Biochemist: The binder, an antibody Fv, covers a largely helical surface of an IS200-like transposase from Pseudomonadota, where acidic and hydrophobic side chains mix.

The target is: MARLPRIVIPGHPHHITQRGNRRSRVFFDEGDYVLYVDLLSEAALKFGTEIWSYCLMPNHVHLIAVPSDKNGLRETFADAAILAISMHT

The starting Fv is: VH: QVQLQESGPGLVAPSQSLSITCTVSGFSLTYHSVNWVRQPPGKGLEWLGMILSIDLELYNSALKSRLSISKDNSKSQVFLKMNSLHTDDTARYYCARGRLGSMDYWGQGTTLTVSS VL: DIVLTQSPASLSASVGETVTITCRASGNIGYTLAWYQQKQGKSPQLLVYYVDNLADGVPSRFSGSGSGTQYSLKINSLQPDDFGSYYCQHRRYLPATFGGGTKLEIK

Structural biologist: Structures and binding changes alike are computed from modelled interfaces, not measured. H: and L: mark the binder's heavy and light chains, each numbered sequentially; target residues have no prefix. We compare each mutant with the parent sequence, the best design so far.

Biochemist: In CDR-H1, H:Y31 lies against A44 and L45 and hydrogen-bonds to the T49 backbone. Which is predicted to bind more tightly, H:Y31->L or the parent sequence?

Structural biologist: The parent sequence. The mutant cannot be placed reliably, but leucine lacks both ring and hydroxyl, which may explain the loss.

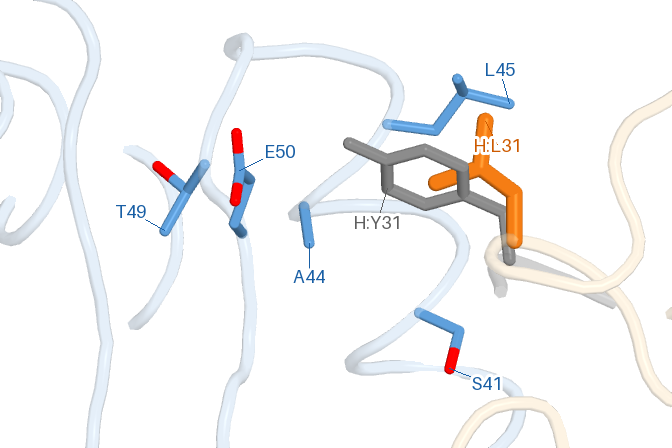
H:Y31->L is overlaid on the parent pose near A44, L45 and T49, with the old side chain gray, the new orange and target residues blue. Here and below, any dashes link polar atoms that lie close in one sampled model; the text goes by what most predictions agree on, which may be fewer bonds.

Biochemist: In what direction, if any, would H:Y31->N move predicted binding?

Structural biologist: Downward. Its placement is uncertain too. Asparagine can hydrogen-bond, but probably lacks tyrosine's reach and packing surface.

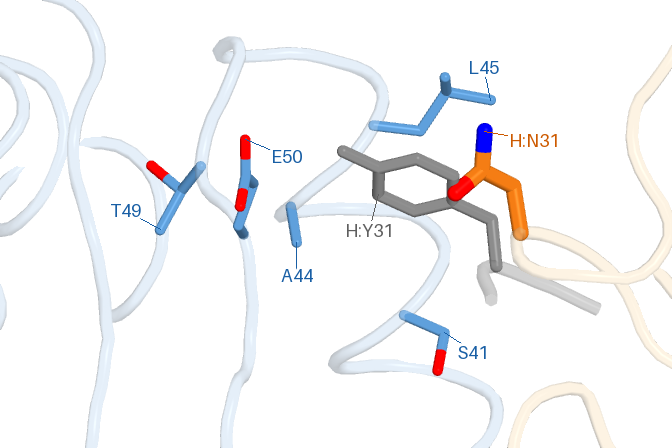
H:Y31->N is shown with A44, L45 and T49.

Biochemist: H:L100, in CDR-H3, rests against E42. Does H:L100->K reduce binding?

Structural biologist: No, predicted binding holds. Lysine also rests against E42 without forming a salt bridge, so its charge apparently adds little. Leucine stays.

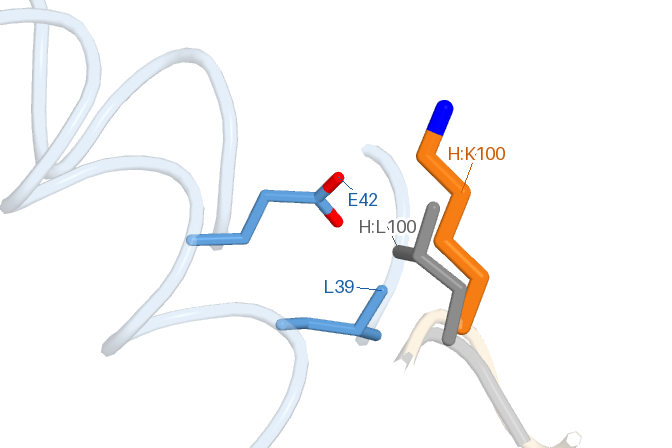
H:L100->K is shown with L39 and E42.

Biochemist: Back beside A44 and L45, what consequence does H:Y31->H have?

Structural biologist: Predicted binding weakens. There is no dependable pose, but a smaller, more polar ring seems a poor replacement for tyrosine.

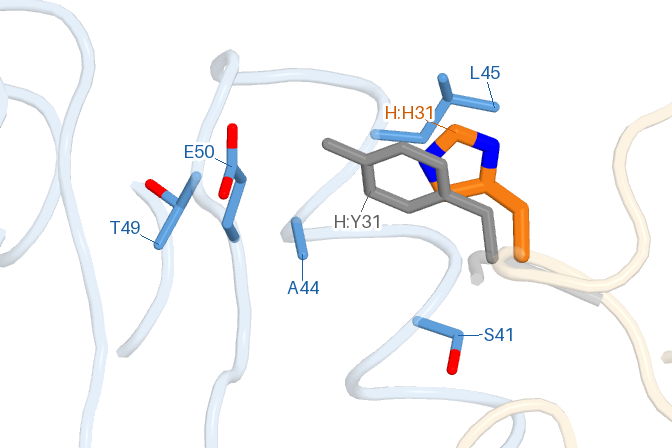
H:Y31->H is shown with A44, L45 and T49.

Biochemist: H:S53, in CDR-H2, hydrogen-bonds to S41. Is H:S53->F an upgrade or a downgrade?

Structural biologist: A large predicted upgrade, and it enters the parent sequence. Phenylalanine nestles against V37, L40, S41 and I51, probably burying enough hydrophobic surface to outweigh the lost hydrogen bond. Elsewhere, H:Y31 gains packing against T49 and H:L100 against D38, while the H:G101 backbone hydrogen-bonds to D38.

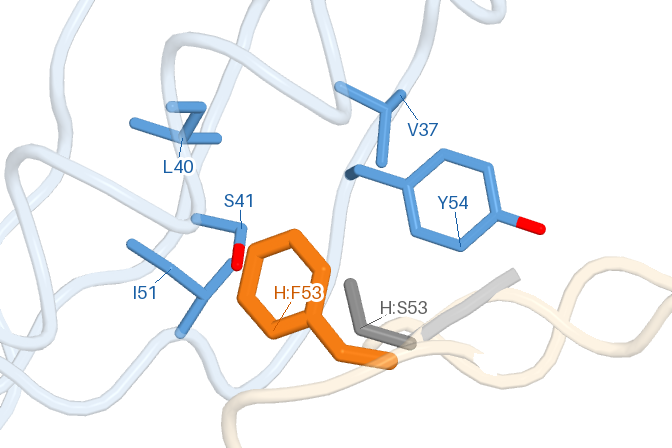
H:S53->F is shown with V37, L40, S41 and I51.

Biochemist: H:Y31 now touches A44, L45 and T49, keeps its T49 hydrogen bond, and bonds to S41 through its own backbone. Does the binder attach better after H:Y31->D?

Structural biologist: No, far less well in the prediction. The pose is unresolved, but a short, charged side chain probably suits this nonpolar patch badly.

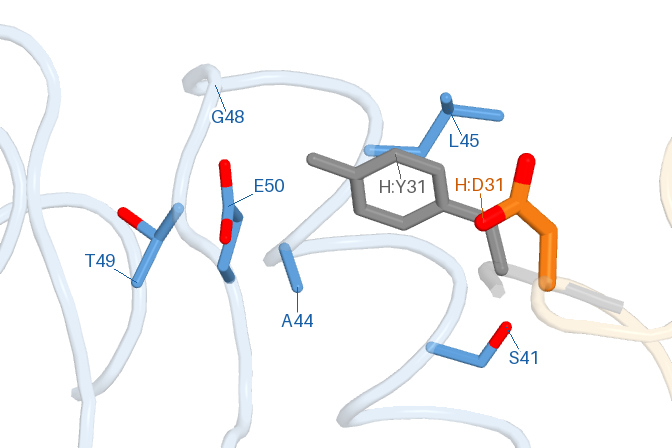
H:Y31->D is shown with S41, A44, L45 and T49.

Biochemist: Compare H:Y31->I with the parent sequence: which is expected to bind more tightly?

Structural biologist: The parent sequence, by far. Isoleucine keeps the backbone bond to S41 and touches L45, but loses A44 and T49. Hydrophobicity without tyrosine's shape seems insufficient.

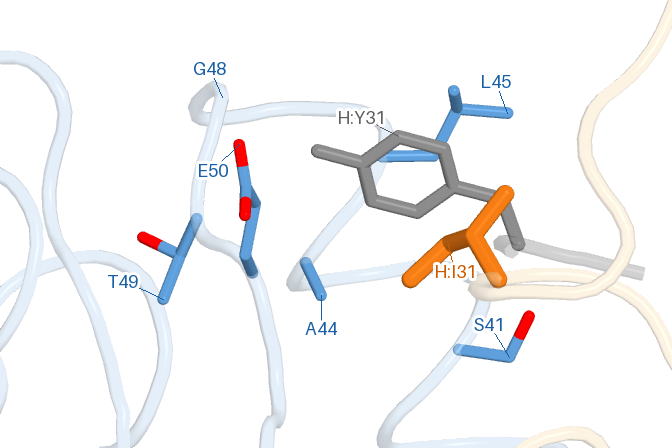
H:Y31->I is shown with S41, A44, L45 and T49.

Biochemist: H:S33, in CDR-H1, only grazes D38. Which way, if any, would H:S33->K move predicted binding?

Structural biologist: Sharply downward. Lysine forms a salt bridge with D38, but H:L100 loses its packing there, and H:Y31 loses its hold on T49. The longer side chain may unsettle its neighbours.

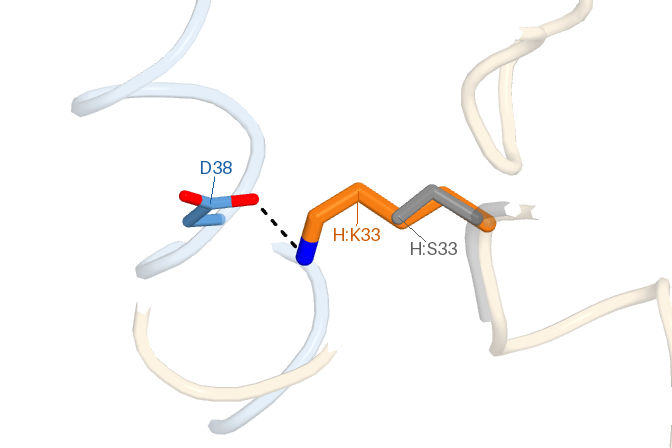
H:S33->K is shown with D38.

Biochemist: H:F53 sits against V37, L40, S41 and I51. Does H:F53->W reduce predicted binding?

Structural biologist: Yes, greatly. No trustworthy pose emerges; tryptophan may simply be too bulky for the space phenylalanine fills.

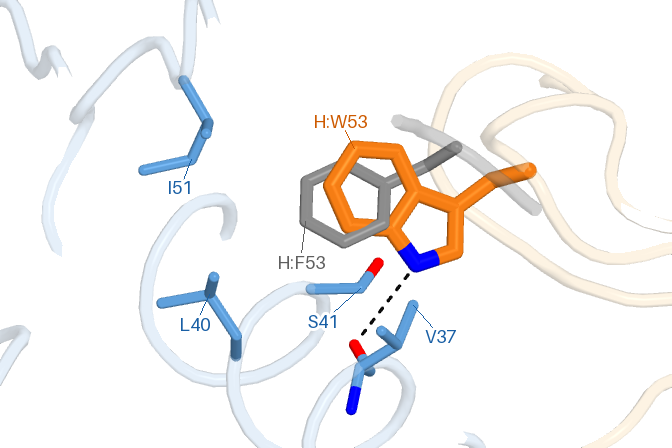
H:F53->W is shown with V37, L40, S41 and I51.

Biochemist: Next door, H:I54 contacts V37, I51 and Y54. What does H:I54->M do?

Structural biologist: Predicted binding becomes much weaker. The new contacts are uncertain, but flexible methionine may fit less snugly than branched isoleucine.

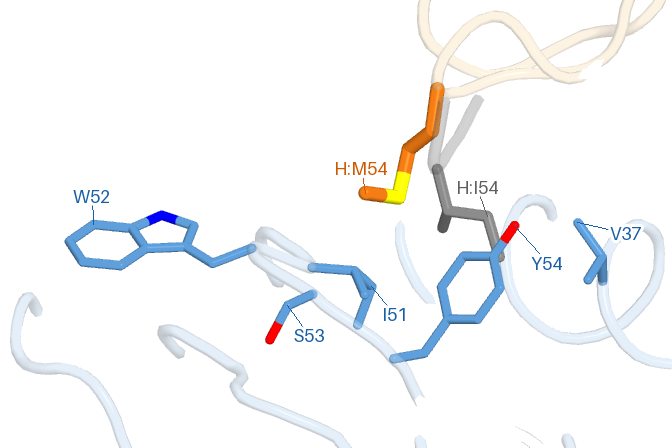
H:I54->M is shown with V37, I51 and Y54.

Biochemist: In the same loop, H:L52 leans on V34 and V37. Is H:L52->R an upgrade or a downgrade?

Structural biologist: A large predicted downgrade. Arginine still touches both valines, and contacts appear between H:R99 and L45, the H:L100 backbone and E42, and L:Y93 and G31. However, H:M50 leaves V34, H:I54 leaves V37, and H:Y31 loses its T49 hydrogen bond. Putting a charge against this hydrophobic patch is probably costly.

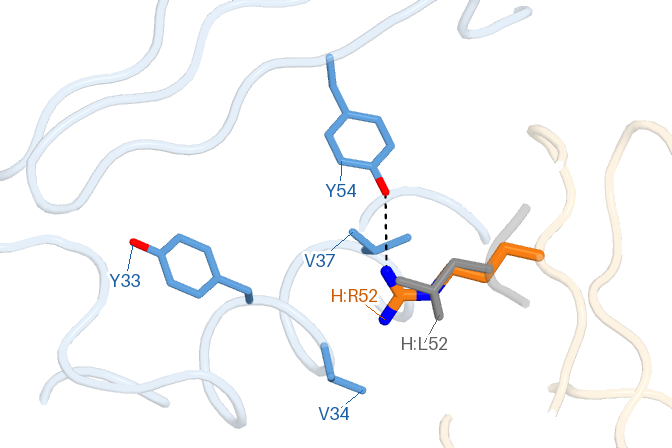
H:L52->R is shown with V34 and V37.

Biochemist: L:T32, in CDR-L1, has no consistent contact with the target. Does the binder attach better after L:T32->I?

Structural biologist: Yes, it is predicted to, and the substitution joins the parent sequence. Isoleucine reaches L35, probably extending the hydrophobic interface.

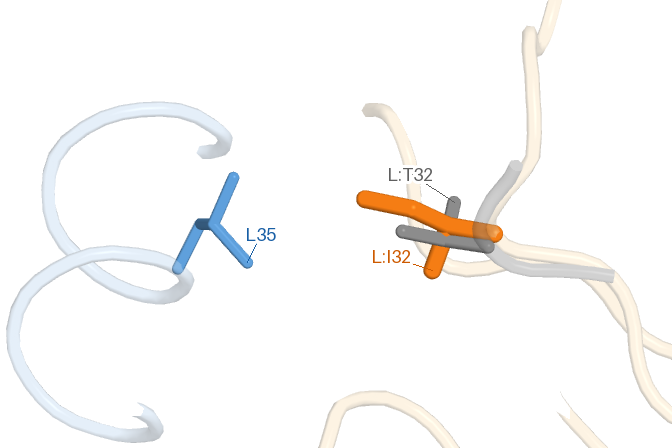
L:T32->I is shown with L35.

Biochemist: H:H32, in CDR-H1, just brushes L45. Which binds more tightly in the model, H:H32->L or the parent sequence?

Structural biologist: Neither; they look equivalent, so histidine stays. Leucine packs against L45 and the H:Y31 backbone bonds to S41, but the T49 hydrogen bond and H:M50's contact with V34 disappear. Gains and losses may cancel.

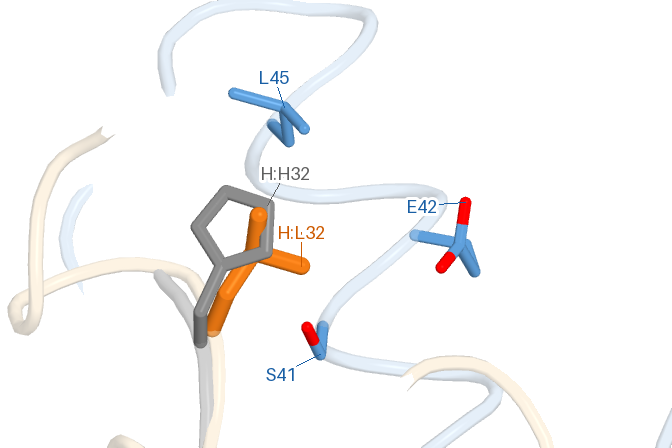
H:H32->L is shown with S41, E42 and L45.

Biochemist: L:V51, in CDR-L2, makes no lasting target contact. In what direction, if any, would L:V51->A move predicted binding?

Structural biologist: It stays put, and valine is kept. Alanine does not engage the target either, which probably explains it.

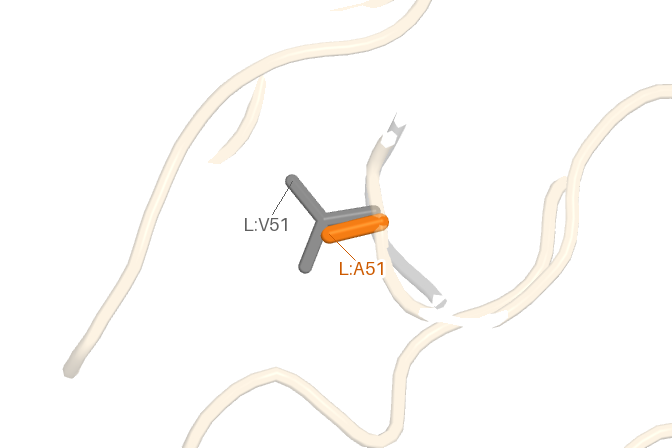
L:V51->A is shown, with no target residue close enough to draw.

Biochemist: Its neighbour L:D52 also lacks a stable contact. Does L:D52->S reduce binding?

Structural biologist: No, computed binding holds. Serine finds no partner either, suggesting that this charge matters little. The parent sequence is unchanged.

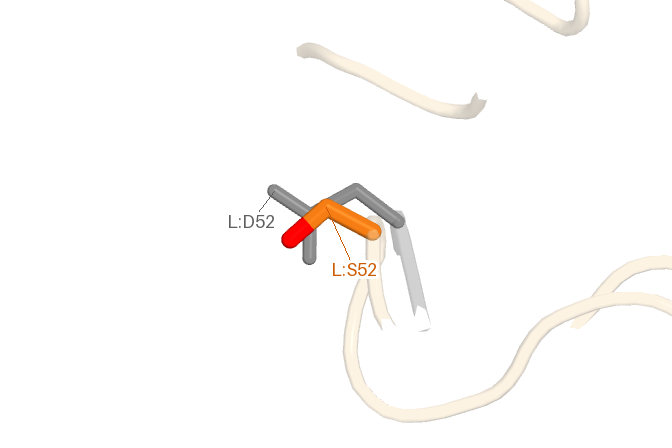
L:D52->S is shown, with no target residue near enough to include.

Biochemist: H:D55, in CDR-H2, makes only glancing contact with Y54. What consequence does H:D55->G have?

Structural biologist: Predicted binding strengthens, and glycine is carried forward. The contacts don't explain why: glycine also just skims Y54, while H:Y31's bond to T49 and H:M50's contact with V34 are lost. Removing a negative charge near an acidic target, or freeing the loop, might help.

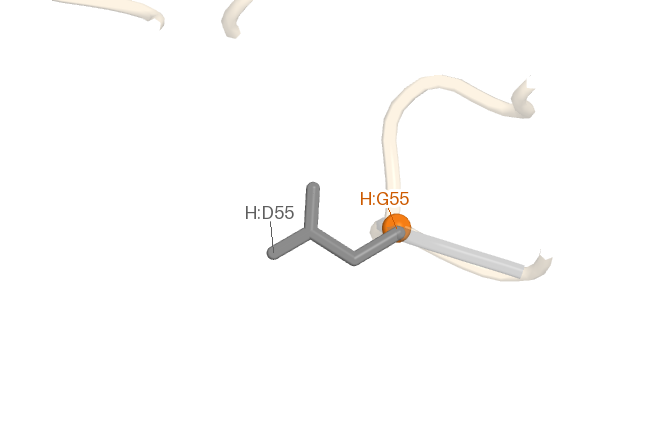
H:D55->G is shown, with no target residue close enough to draw.

Biochemist: H:F53 now touches A44 as well as V37, L40, S41 and I51. Is H:F53->G an upgrade or a downgrade?

Structural biologist: A large predicted downgrade. The mutant cannot be positioned with confidence, but removing the ring presumably leaves that patch uncovered.

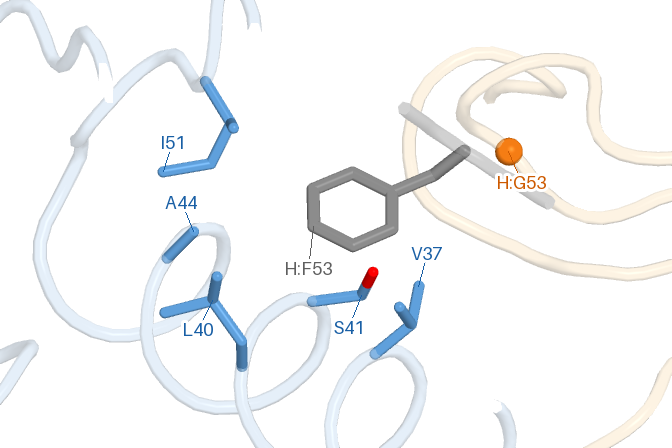
H:F53->G is shown with V37, L40, S41, A44 and I51.

Biochemist: Which design is best overall?

Structural biologist: The one carrying H:S53->F + H:D55->G + L:T32->I. It is predicted to bind far better than the start, and its interface is modelled with confidence.

Its sequence is: VH: QVQLQESGPGLVAPSQSLSITCTVSGFSLTYHSVNWVRQPPGKGLEWLGMILFIGLELYNSALKSRLSISKDNSKSQVFLKMNSLHTDDTARYYCARGRLGSMDYWGQGTTLTVSS VL: DIVLTQSPASLSASVGETVTITCRASGNIGYILAWYQQKQGKSPQLLVYYVDNLADGVPSRFSGSGSGTQYSLKINSLQPDDFGSYYCQHRRYLPATFGGGTKLEIK

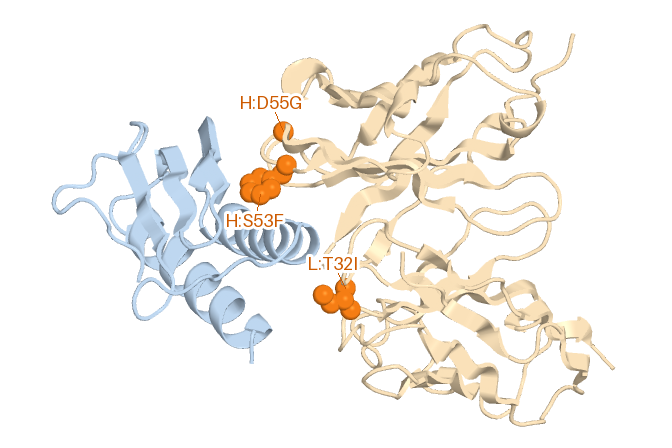
The whole final complex is shown with the target pale blue, the binder pale orange and side chains that differ from the start as orange spheres.

Biochemist: So what does this target want from a binder?

Structural biologist: The predictions favor closely fitted hydrophobic side chains over V37, L40, I51 and Y54, supplied together by H:L52, H:F53 and H:I54. They favor H:Y31 across A44, L45 and T49, though its hydrogen bond seems dispensable, along with L:I32 against L35 and glycine over aspartate at H:55. Around these, H:R99 pairs with E42, L:R91 with D38, and L:R92 with D29 and D32, although no mutant tests those salt bridges.

They argue against replacing H:Y31 with smaller residues, enlarging or removing the H:F53 ring, or swapping H:I54 for methionine. Despite the target's acidity, added positive charge brings no predicted gain at H:100 and a large loss at H:33 or H:52.